Client: The target is an HTH arsR-type domain-containing protein from the DPANN group. Its site puts positive and negative side chains close together, with greasy patches between them. How does a small helical binder satisfy the charges without wasting the greasy surface? Here are the two chains.

Target: MFRKILIVKKEKPRLERDEELQWISNSLGLFNSDRDKERSCYRVFVELVDKKTPLRSDDIAEHSRLSRGTVVFHLNKLMESGLVINVDNKYKLREKRISTIIKKMRKDISQHLKEIEEIAKDFESKL
Starting binder: SELERALRFAKRRFNELDRLHDDMVRRQKGDDDEGRAAAYAVQLAKVGANLIAMELEEIIANQ

In silico complex, binder last:
Amino acid sequence: MFRKILIVKKEKPRLERDEELQWISNSLGLFNSDRDKERSCYRVFVELVDKKTPLRSDDIAEHSRLSRGTVVFHLNKLMESGLVINVDNKYKLREKRISTIIKKMRKDISQHLKEIEEIAKDFESKL
Amino acid sequence: SELERALRFAKRRFNELDRLHDDMVRRQKGDDDEGRAAAYAVQLAKVGANLIAMELEEIIANQ
């Protein structure tokens, strides 16, 4: 018997909507007090979560009061994290719902484990 | 303590993976699928290290 690899928390924290988004974002590694003290990555992410339509980097920079260069860097970081996509020079969440994004991440991890299982079975068939 | 040592290791790992991910982001040319897949894998490892750190912080705080 073993616990889940992620050390399941004893209970989920009591949260308001804004606190829930912060908890999710922290869990996804978007905070780094050593390398991003202003939480610029999170602030860019929040713009995309709060808006219903795809946004240009200029729109995000204006709303977040960050330089366009900073915004573009964090948009690229969010894209390479599997959270955001670019369509026609506008940025949006990869999926309409954050829960759907997390479900896809679970599937990606599960697929890697399935590949290991398949190779293990092949190895065992040669004993 | 051993818990505090474990927390320092988890935070160091998180920072290393976060720096690696940022470096990969800076090197990407957009349409490189192998590069994108590698960055995504590093992101998943980074999330894992961070969740360990968060759990350890909570355990230490409740002592």

Consultant: It has to place opposite charges against the charged residues and flat or greasy side chains against the rest. Binder helix 1 runs by the target's Asn32, Arg35, Phe73 and Lys77, and binder helix 2 by its Leu28, Ser81 and Asp108. The target's Glu80 lies between the two. Structures and effects alike are computed from modelled interfaces; none has been measured in an experiment.

Client: The first round is Y40R. Tyr40, on binder helix 2, lies against the target's Ser81, Gly82 and Asp108 and hydrogen-bonds to Asp108. Does the Y40R variant show enhanced predicted affinity over the starting design?

Consultant: No, diminished, so the starting design stays. The model finds no reliable placement for Arg40, so there are no new contacts to read. Losing the tyrosine's contact with the target's Asp108 may be part of the cost.

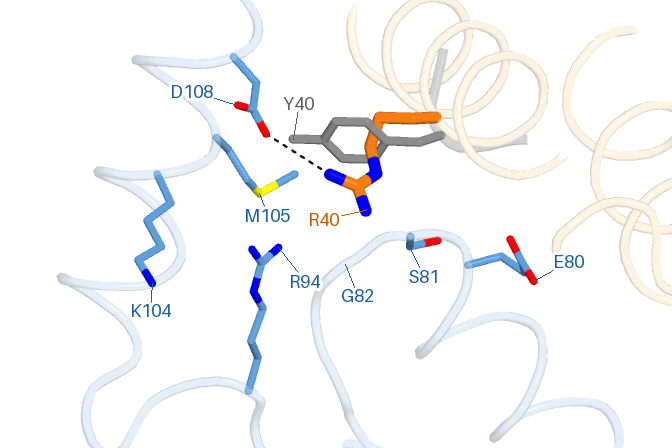
Close-up of Y40R, with the old side chain in gray, the new one in orange and target residues in blue, including Glu80, Ser81, Arg94 and Asp108. In every panel, a dashed line is a polar contact in that particular model; the text goes by what most predictions agree on, which may be fewer bonds.

Client: The next round is Y40R/Q43Y/L44Y, all on binder helix 2. Gln43 hydrogen-bonds to the target's Ser81 and the backbone of its Leu28, while Leu44 only grazes Met105 and Ile109. Is this triple variant predicted to be less effective at binding the target?

Consultant: No, more effective, and all three substitutions are carried forward. Arg40 now hydrogen-bonds to the backbone of the target's Glu80, despite sitting near the positive Arg94. Tyr43 keeps the bond to Leu28's backbone, and Tyr44 lies against Asp108 and Ile109 and hydrogen-bonds to Asp108. Tyr44 may replace the Asp108 contact that Tyr40 made, but the round doesn't separate the three.

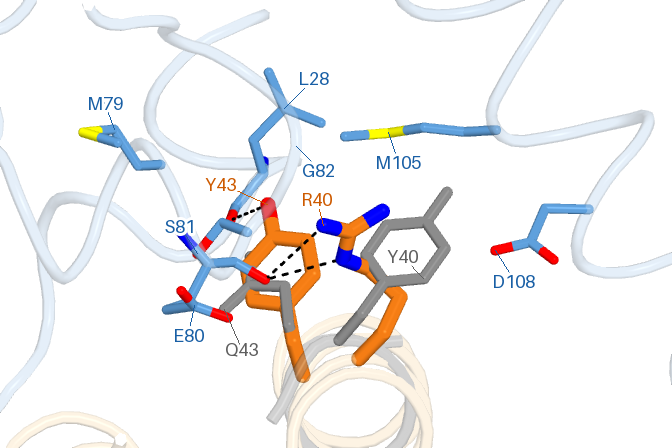
Close-up of Y40R and Q43Y beside the target's Leu28, Met79, Glu80, Ser81 and Asp108.

Client: Next is A10Y/H21F, on binder helix 1. Ala10 has no lasting contact with the target, and His21 lightly brushes Lys77, Glu80 and Ser81. What consequence is predicted for binding?

Consultant: Binding becomes stronger, and both substitutions are carried forward. Phe21 now lies firmly against the target's Lys77 and Glu80, while Tyr10 still makes no lasting contact. The likely reason is that a nonpolar ring covers the carbon chains of those two residues better than histidine does, though a share for A10Y can't be excluded.

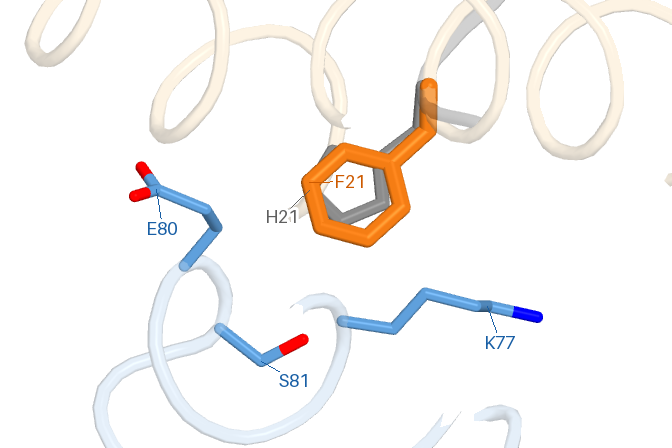
Close-up of H21F beside the target's Lys77, Glu80 and Ser81.

Client: Now N15Y/R36H/M54Q. Asn15 skims the target's Asn32, Ser33 and Asp34, Arg36 forms a salt bridge with Glu80, and Met54 sits against Asn26 and Ser27. Is the variant predicted to gain or lose affinity?

Consultant: Neither; affinity is about unchanged, and the best design so far stays. Tyr15 makes similarly light contact, now reaching the target's Arg35. His36 hydrogen-bonds to Glu80, and Gln54 touches Asn26 and Ser27 only loosely. The kept polar contact with Glu80 may offset the looser fit at 54, but small opposing effects could be hidden here.

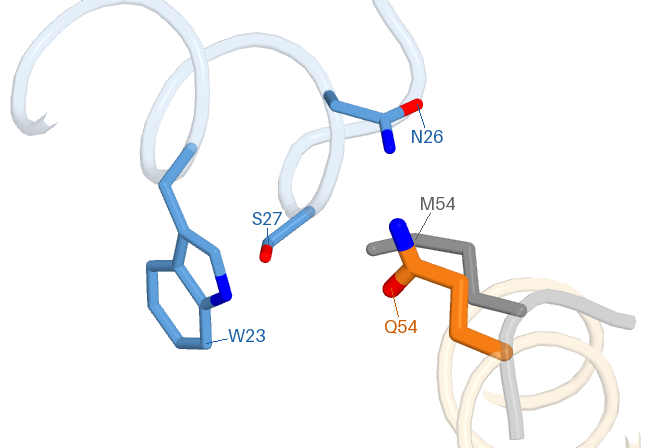
Close-up of M54Q beside the target's Trp23, Asn26 and Ser27.

Client: V25A/R26L/Y44F comes next. Val25 covers the target's Asn76, Lys77 and Glu80. Arg26 lies along Phe73, near the positive Arg35. Tyr44 touches Met105, Asp108 and Ile109, with a hydrogen bond to Asp108. Does the round undermine what the best design so far is predicted to do well?

Consultant: Yes, it undermines it, and none of the three is kept. Ala25 no longer reaches the target's Asn76, Leu26 has no lasting contact, and Phe44 keeps Met105 and Ile109 but loses Asp108. Less covered surface and a missing hydrogen bond plausibly add up, in shares the round can't assign.

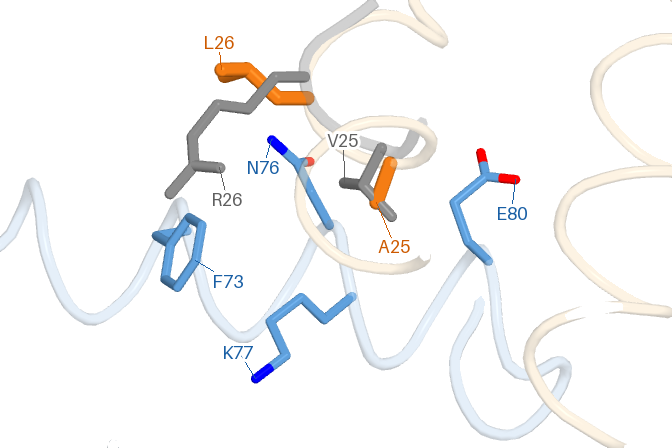
Close-up of V25A and R26L beside the target's Phe73, Asn76, Lys77 and Glu80.

Client: Then Y43F alone. Tyr43 hydrogen-bonds to the backbone of the target's Leu28 and rests on Ser81. Does the variant show enhanced predicted affinity over the best design so far?

Consultant: No, comparable, so Tyr43 stays. Phe43 still rests on the target's Ser81 and adds contact with Met105, while the bond to Leu28 goes. Since only the hydroxyl is removed, the ring probably does most of the work here.

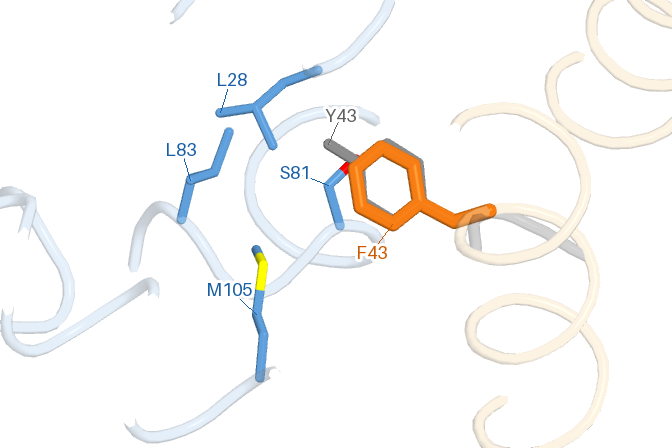
Close-up of Y43F beside the target's Leu28, Ser81, Leu83 and Met105.

Client: Another single substitution, D18Q. Asp18, on binder helix 1, hydrogen-bonds to the target's Ser33 and forms a salt bridge with Arg35. Is the binder predicted to become less effective?

Consultant: Yes, far less effective, and Asp18 stays. Gln18 only skims the target's Gly29, Phe31, Asn32 and Lys77, and the binder's neighboring Asp22 loses its own salt bridge with Arg35. Glutamine is polar but uncharged, so it can't replace the negative charge facing this arginine. With one substitution in play, the loss traces to position 18.

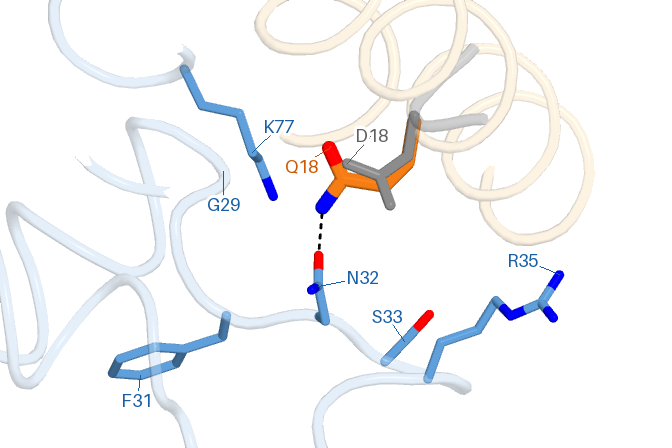
Close-up of D18Q beside the target's Asn32, Ser33, Arg35 and Lys77.

Client: R26Q/E55A next. Arg26 lies along the target's Phe73 with Arg35 nearby, and Glu55 has no lasting contact in this design. What consequence is predicted for binding?

Consultant: Binding becomes weaker, and neither substitution is kept. Gln26 still lies along the target's Phe73, and Ala55 now touches Val8. These contacts don't explain the loss. They do suggest that taking a positive charge away from Arg35 isn't enough to bring a gain.

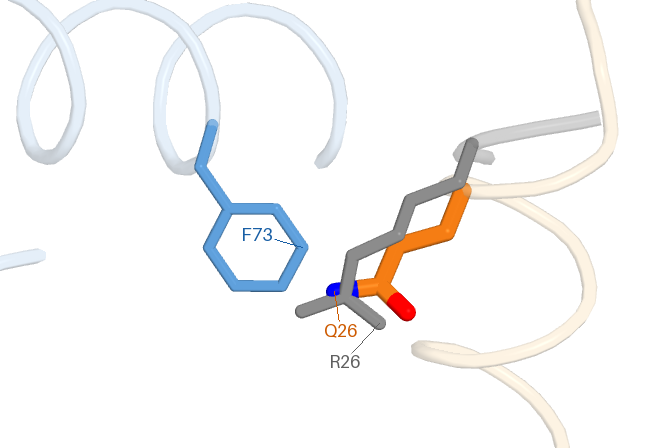
Close-up of R26Q beside the target's Phe73.

Client: Y43L/K46Q/L51A, all on binder helix 2. Tyr43 has the contacts already described, Lys46 grazes the target's Gly29, and Leu51 sits against Ser27. Is affinity predicted to be gained or lost?

Consultant: It is lost, by a wide margin, and the best design so far stays. The model gives no dependable placement for any of the three new side chains. Leucine lacks tyrosine's ring and alanine is much smaller than leucine, so lost coverage is a fair guess, but the blame can't be divided.

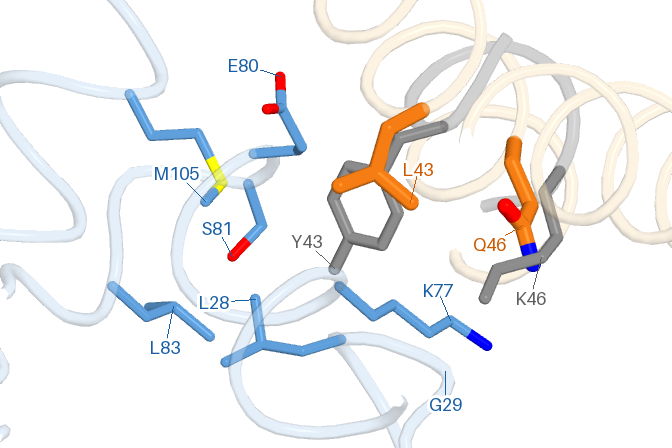
Close-up of Y43L and K46Q beside the target's Leu28, Gly29, Ser81 and Met105.

Client: F14M/Y43F/E58R. Phe14 rests on the target's Asn32, Tyr43 is as before, and Glu58 has no lasting contact. Does this undermine what the best design so far is predicted to do well?

Consultant: Yes, it undermines it, and nothing is carried forward. Met14 only skims the target's Asn32, Phe43 still rests on Ser81, and Arg58 finds no partner. Y43F alone makes little difference, so suspicion falls on F14M, E58R or the combination. The weaker contact at 14 fits the loss of an aromatic ring.

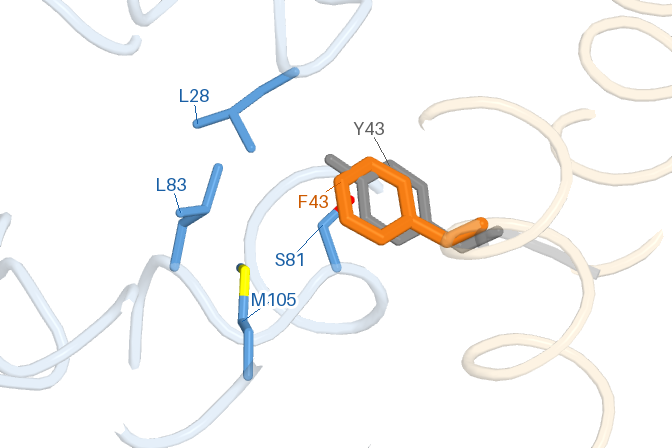
Close-up of Y43F beside the target's Leu28, Ser81, Leu83 and Met105.

Client: F21D/V25I/M54F. Phe21 covers the target's Lys77 and Glu80, Val25 covers Asn76, Lys77 and Glu80, and Met54 meets Asn26 and Ser27. Does the variant show enhanced predicted affinity?

Consultant: No, greatly diminished, and the best design so far stays. None of the new side chains can be placed with confidence. Asp21 would put a negative charge near the target's negative Glu80, a plausible source of trouble, but the other two substitutions may contribute.

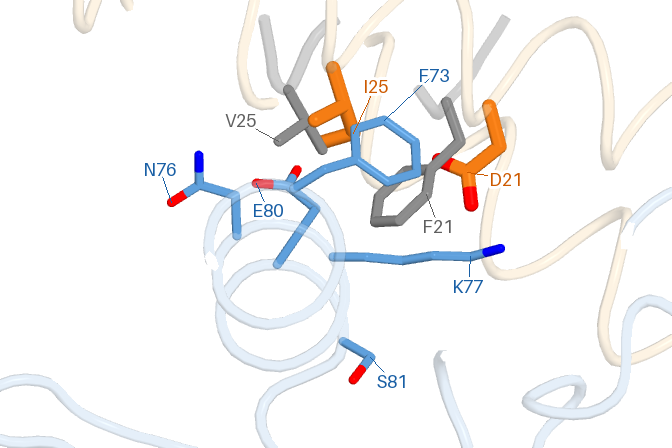
Close-up of F21D and V25I beside the target's Phe73, Asn76, Lys77 and Glu80.

Client: D33P alone. Asp33 sits at the start of binder helix 2 with no lasting contact with the target. Is the binder predicted to become less effective?

Consultant: No, more effective, and D33P is carried forward. Pro33 doesn't touch the target either. Elsewhere, the binder's Asn15 now hydrogen-bonds to the target's Asn32 and Asp34, and Asp18 shifts its hydrogen bond from Ser33 to Asn32. Proline is rigid and suits the first turn of a helix, so a steadier binder is possible, but the contacts don't establish it.

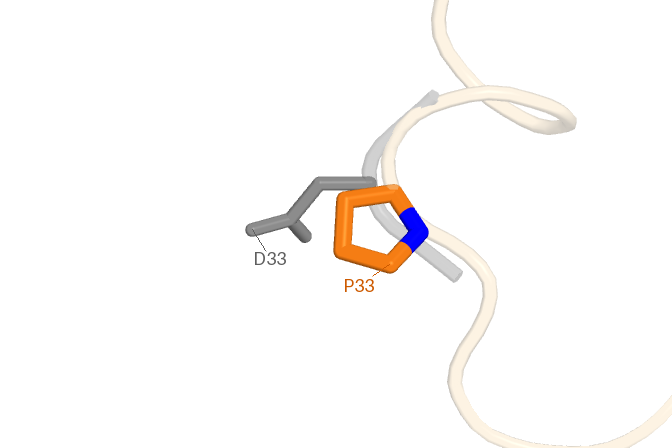
Close-up of D33P, where no target residue is close enough to be drawn.

Client: F9Y/E58D. Phe9 has no lasting contact, while Glu58 now forms a salt bridge with the target's Lys10. What consequence is predicted for binding?

Consultant: Binding becomes weaker, and neither is kept. Asp58 loses the salt bridge, and Tyr9 still has no lasting contact. Aspartate carries the same charge on a shorter side chain, so reach is the likely problem, though F9Y isn't ruled out.

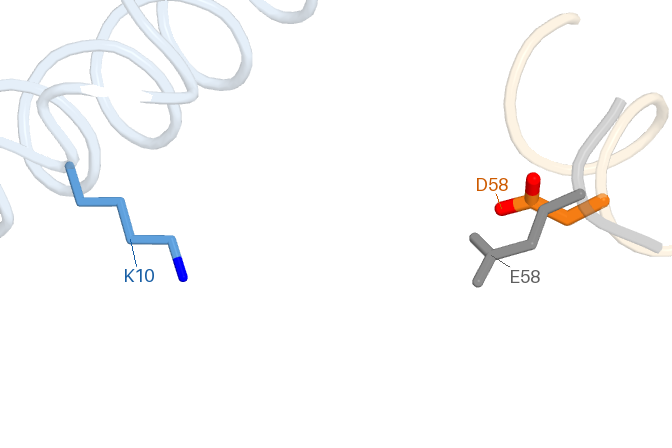
Close-up of E58D beside the target's Lys10.

Client: N15F/D22S/Q28M. Asn15 hydrogen-bonds to the target's Asn32 and Asp34. Asp22 forms salt bridges with Arg35 and Lys77 and lies against Phe73. Gln28 rests on Glu80. Is affinity predicted to be gained or lost?

Consultant: It is lost, heavily, and the best design so far stays. Phe15 rests on the target's Arg35 without the old hydrogen bonds, Ser22 keeps only a hydrogen bond to Lys77 and contact with Phe73, and Met28 still rests on Glu80. Losing the negative charge at 22 is a likely contributor, not a proven sole cause.

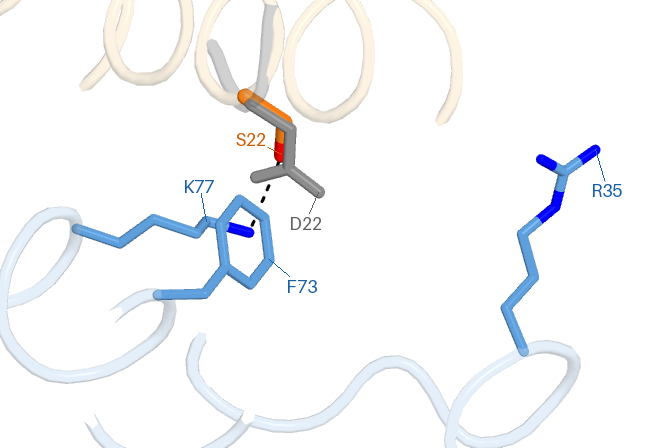
Close-up of D22S beside the target's Arg35, Phe73 and Lys77.

Client: R40Q/Y43S/M54L. Arg40 hydrogen-bonds to the backbone of the target's Glu80 and rests on Ser81. Tyr43 and Met54 keep the contacts already described. Does this undermine what the best design so far is predicted to do well?

Consultant: Yes, severely, and all three are dropped. No new side chain has a trustworthy placement. Serine is small and has no ring, which may matter at 43, but the three effects can't be separated.

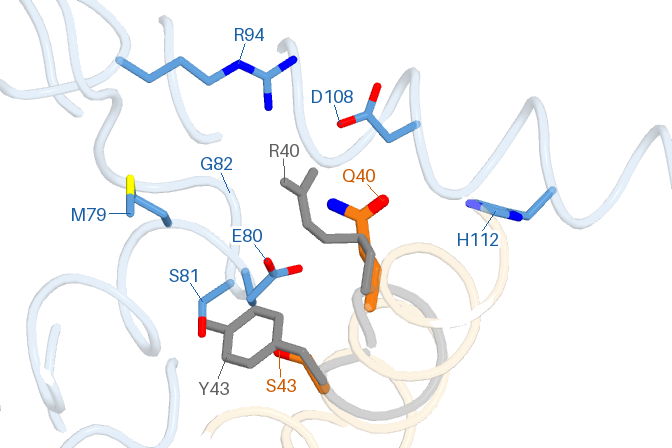
Close-up of R40Q and Y43S beside the target's Glu80, Ser81, Arg94 and Asp108.

Client: R19Q/D22S/Y44T. Arg19 lies along the target's Arg35 despite the matching charge, Asp22 bridges Arg35 and Lys77, and Tyr44 meets Met105, Asp108 and Ile109. Does the variant show enhanced predicted affinity?

Consultant: No, greatly diminished, and the best design so far stays. The model can't place the new side chains reliably. The round removes a negative charge at 22 and an aromatic ring at 44, and either loss could hurt.

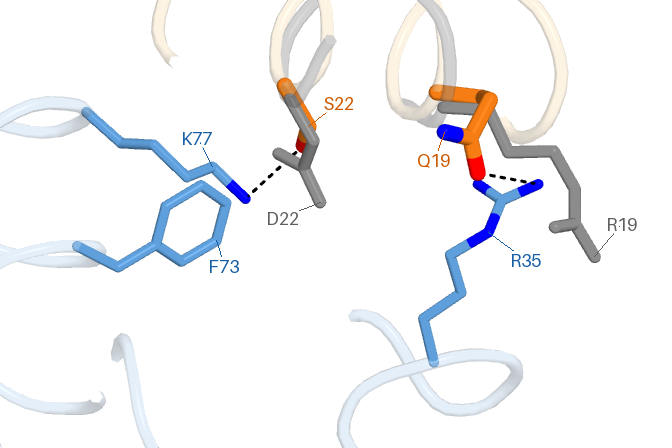
Close-up of R19Q and D22S beside the target's Arg35, Phe73 and Lys77.

Client: N15R/R26E/Y44V. Asn15 hydrogen-bonds to the target's Asn32 and Asp34, Arg26 lies along Phe73, and Tyr44 is as before. Is the binder predicted to become less effective?

Consultant: Yes, far less effective, and none is kept. Again, no placement is dependable. Valine can offer neither a ring nor a hydrogen bond to the target's Asp108, a possible part of the loss. Whatever Glu26 might gain near the positive Arg35 doesn't rescue the combination.

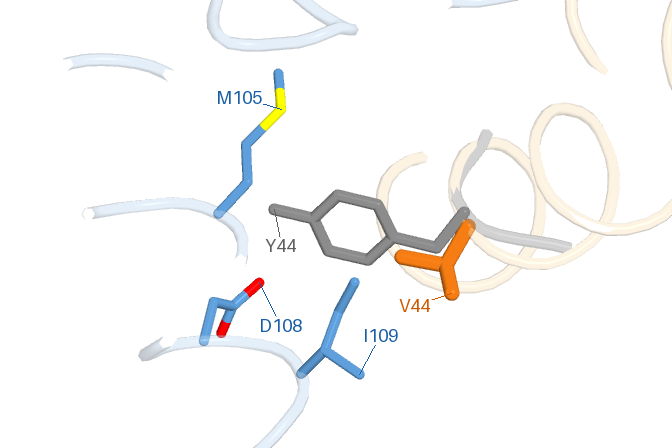
Close-up of Y44V, laid onto the earlier design's pose, beside the target's Met105, Asp108 and Ile109.

Client: Which design is the overall best, then?

Consultant: The one carrying A10Y/H21F/D33P/Y40R/Q43Y/L44Y, predicted to bind far better than the starting design.

Final binder: SELERALRFYKRRFNELDRLFDDMVRRQKGDDPEGRAAARAVYYAKVGANLIAMELEEIIANQ

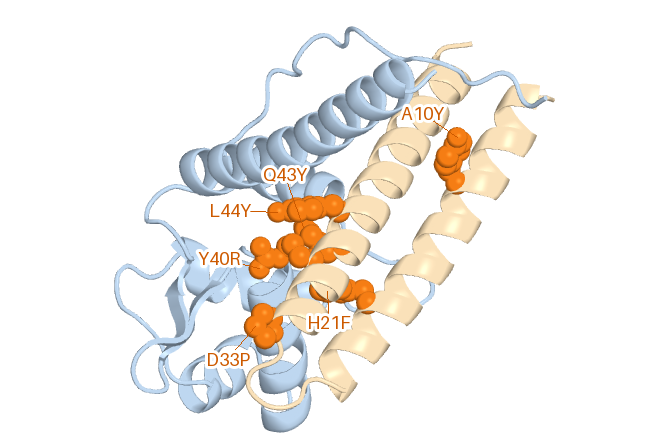
The whole final complex, with the target in pale blue, the binder in pale orange and the side chains that differ from the start as orange spheres.

Client: What does this target want from a binder?

Consultant: The predictions favor negative charge on binder helix 1 facing the target's Arg35 and Lys77. Asp18 is the clearest case, since its substitution was tested alone; Asp22 looks similar, but only from combined rounds. Phe21 and Val25 suit the neighboring surface by Lys77 and Glu80, where a smaller or negatively charged replacement appears in losing combinations.

On binder helix 2, position 43 favors an aromatic ring, with or without the hydroxyl. Position 44 seems to favor tyrosine, which meets both the greasy Met105 and Ile109 and the polar Asp108. Arg40 works alongside those two tyrosines but not alone in the starting design, so it is best judged in context. Glu58 seems to need its full length to reach Lys10.

What to avoid is neutralizing Asp18, and probably Asp22, or giving up the rings at 43 and 44. Position 26 is a caution: its arginine sits near a like charge, yet every round replacing it is predicted to do worse, always with other substitutions present. And D33P shows that a position without target contacts can still matter.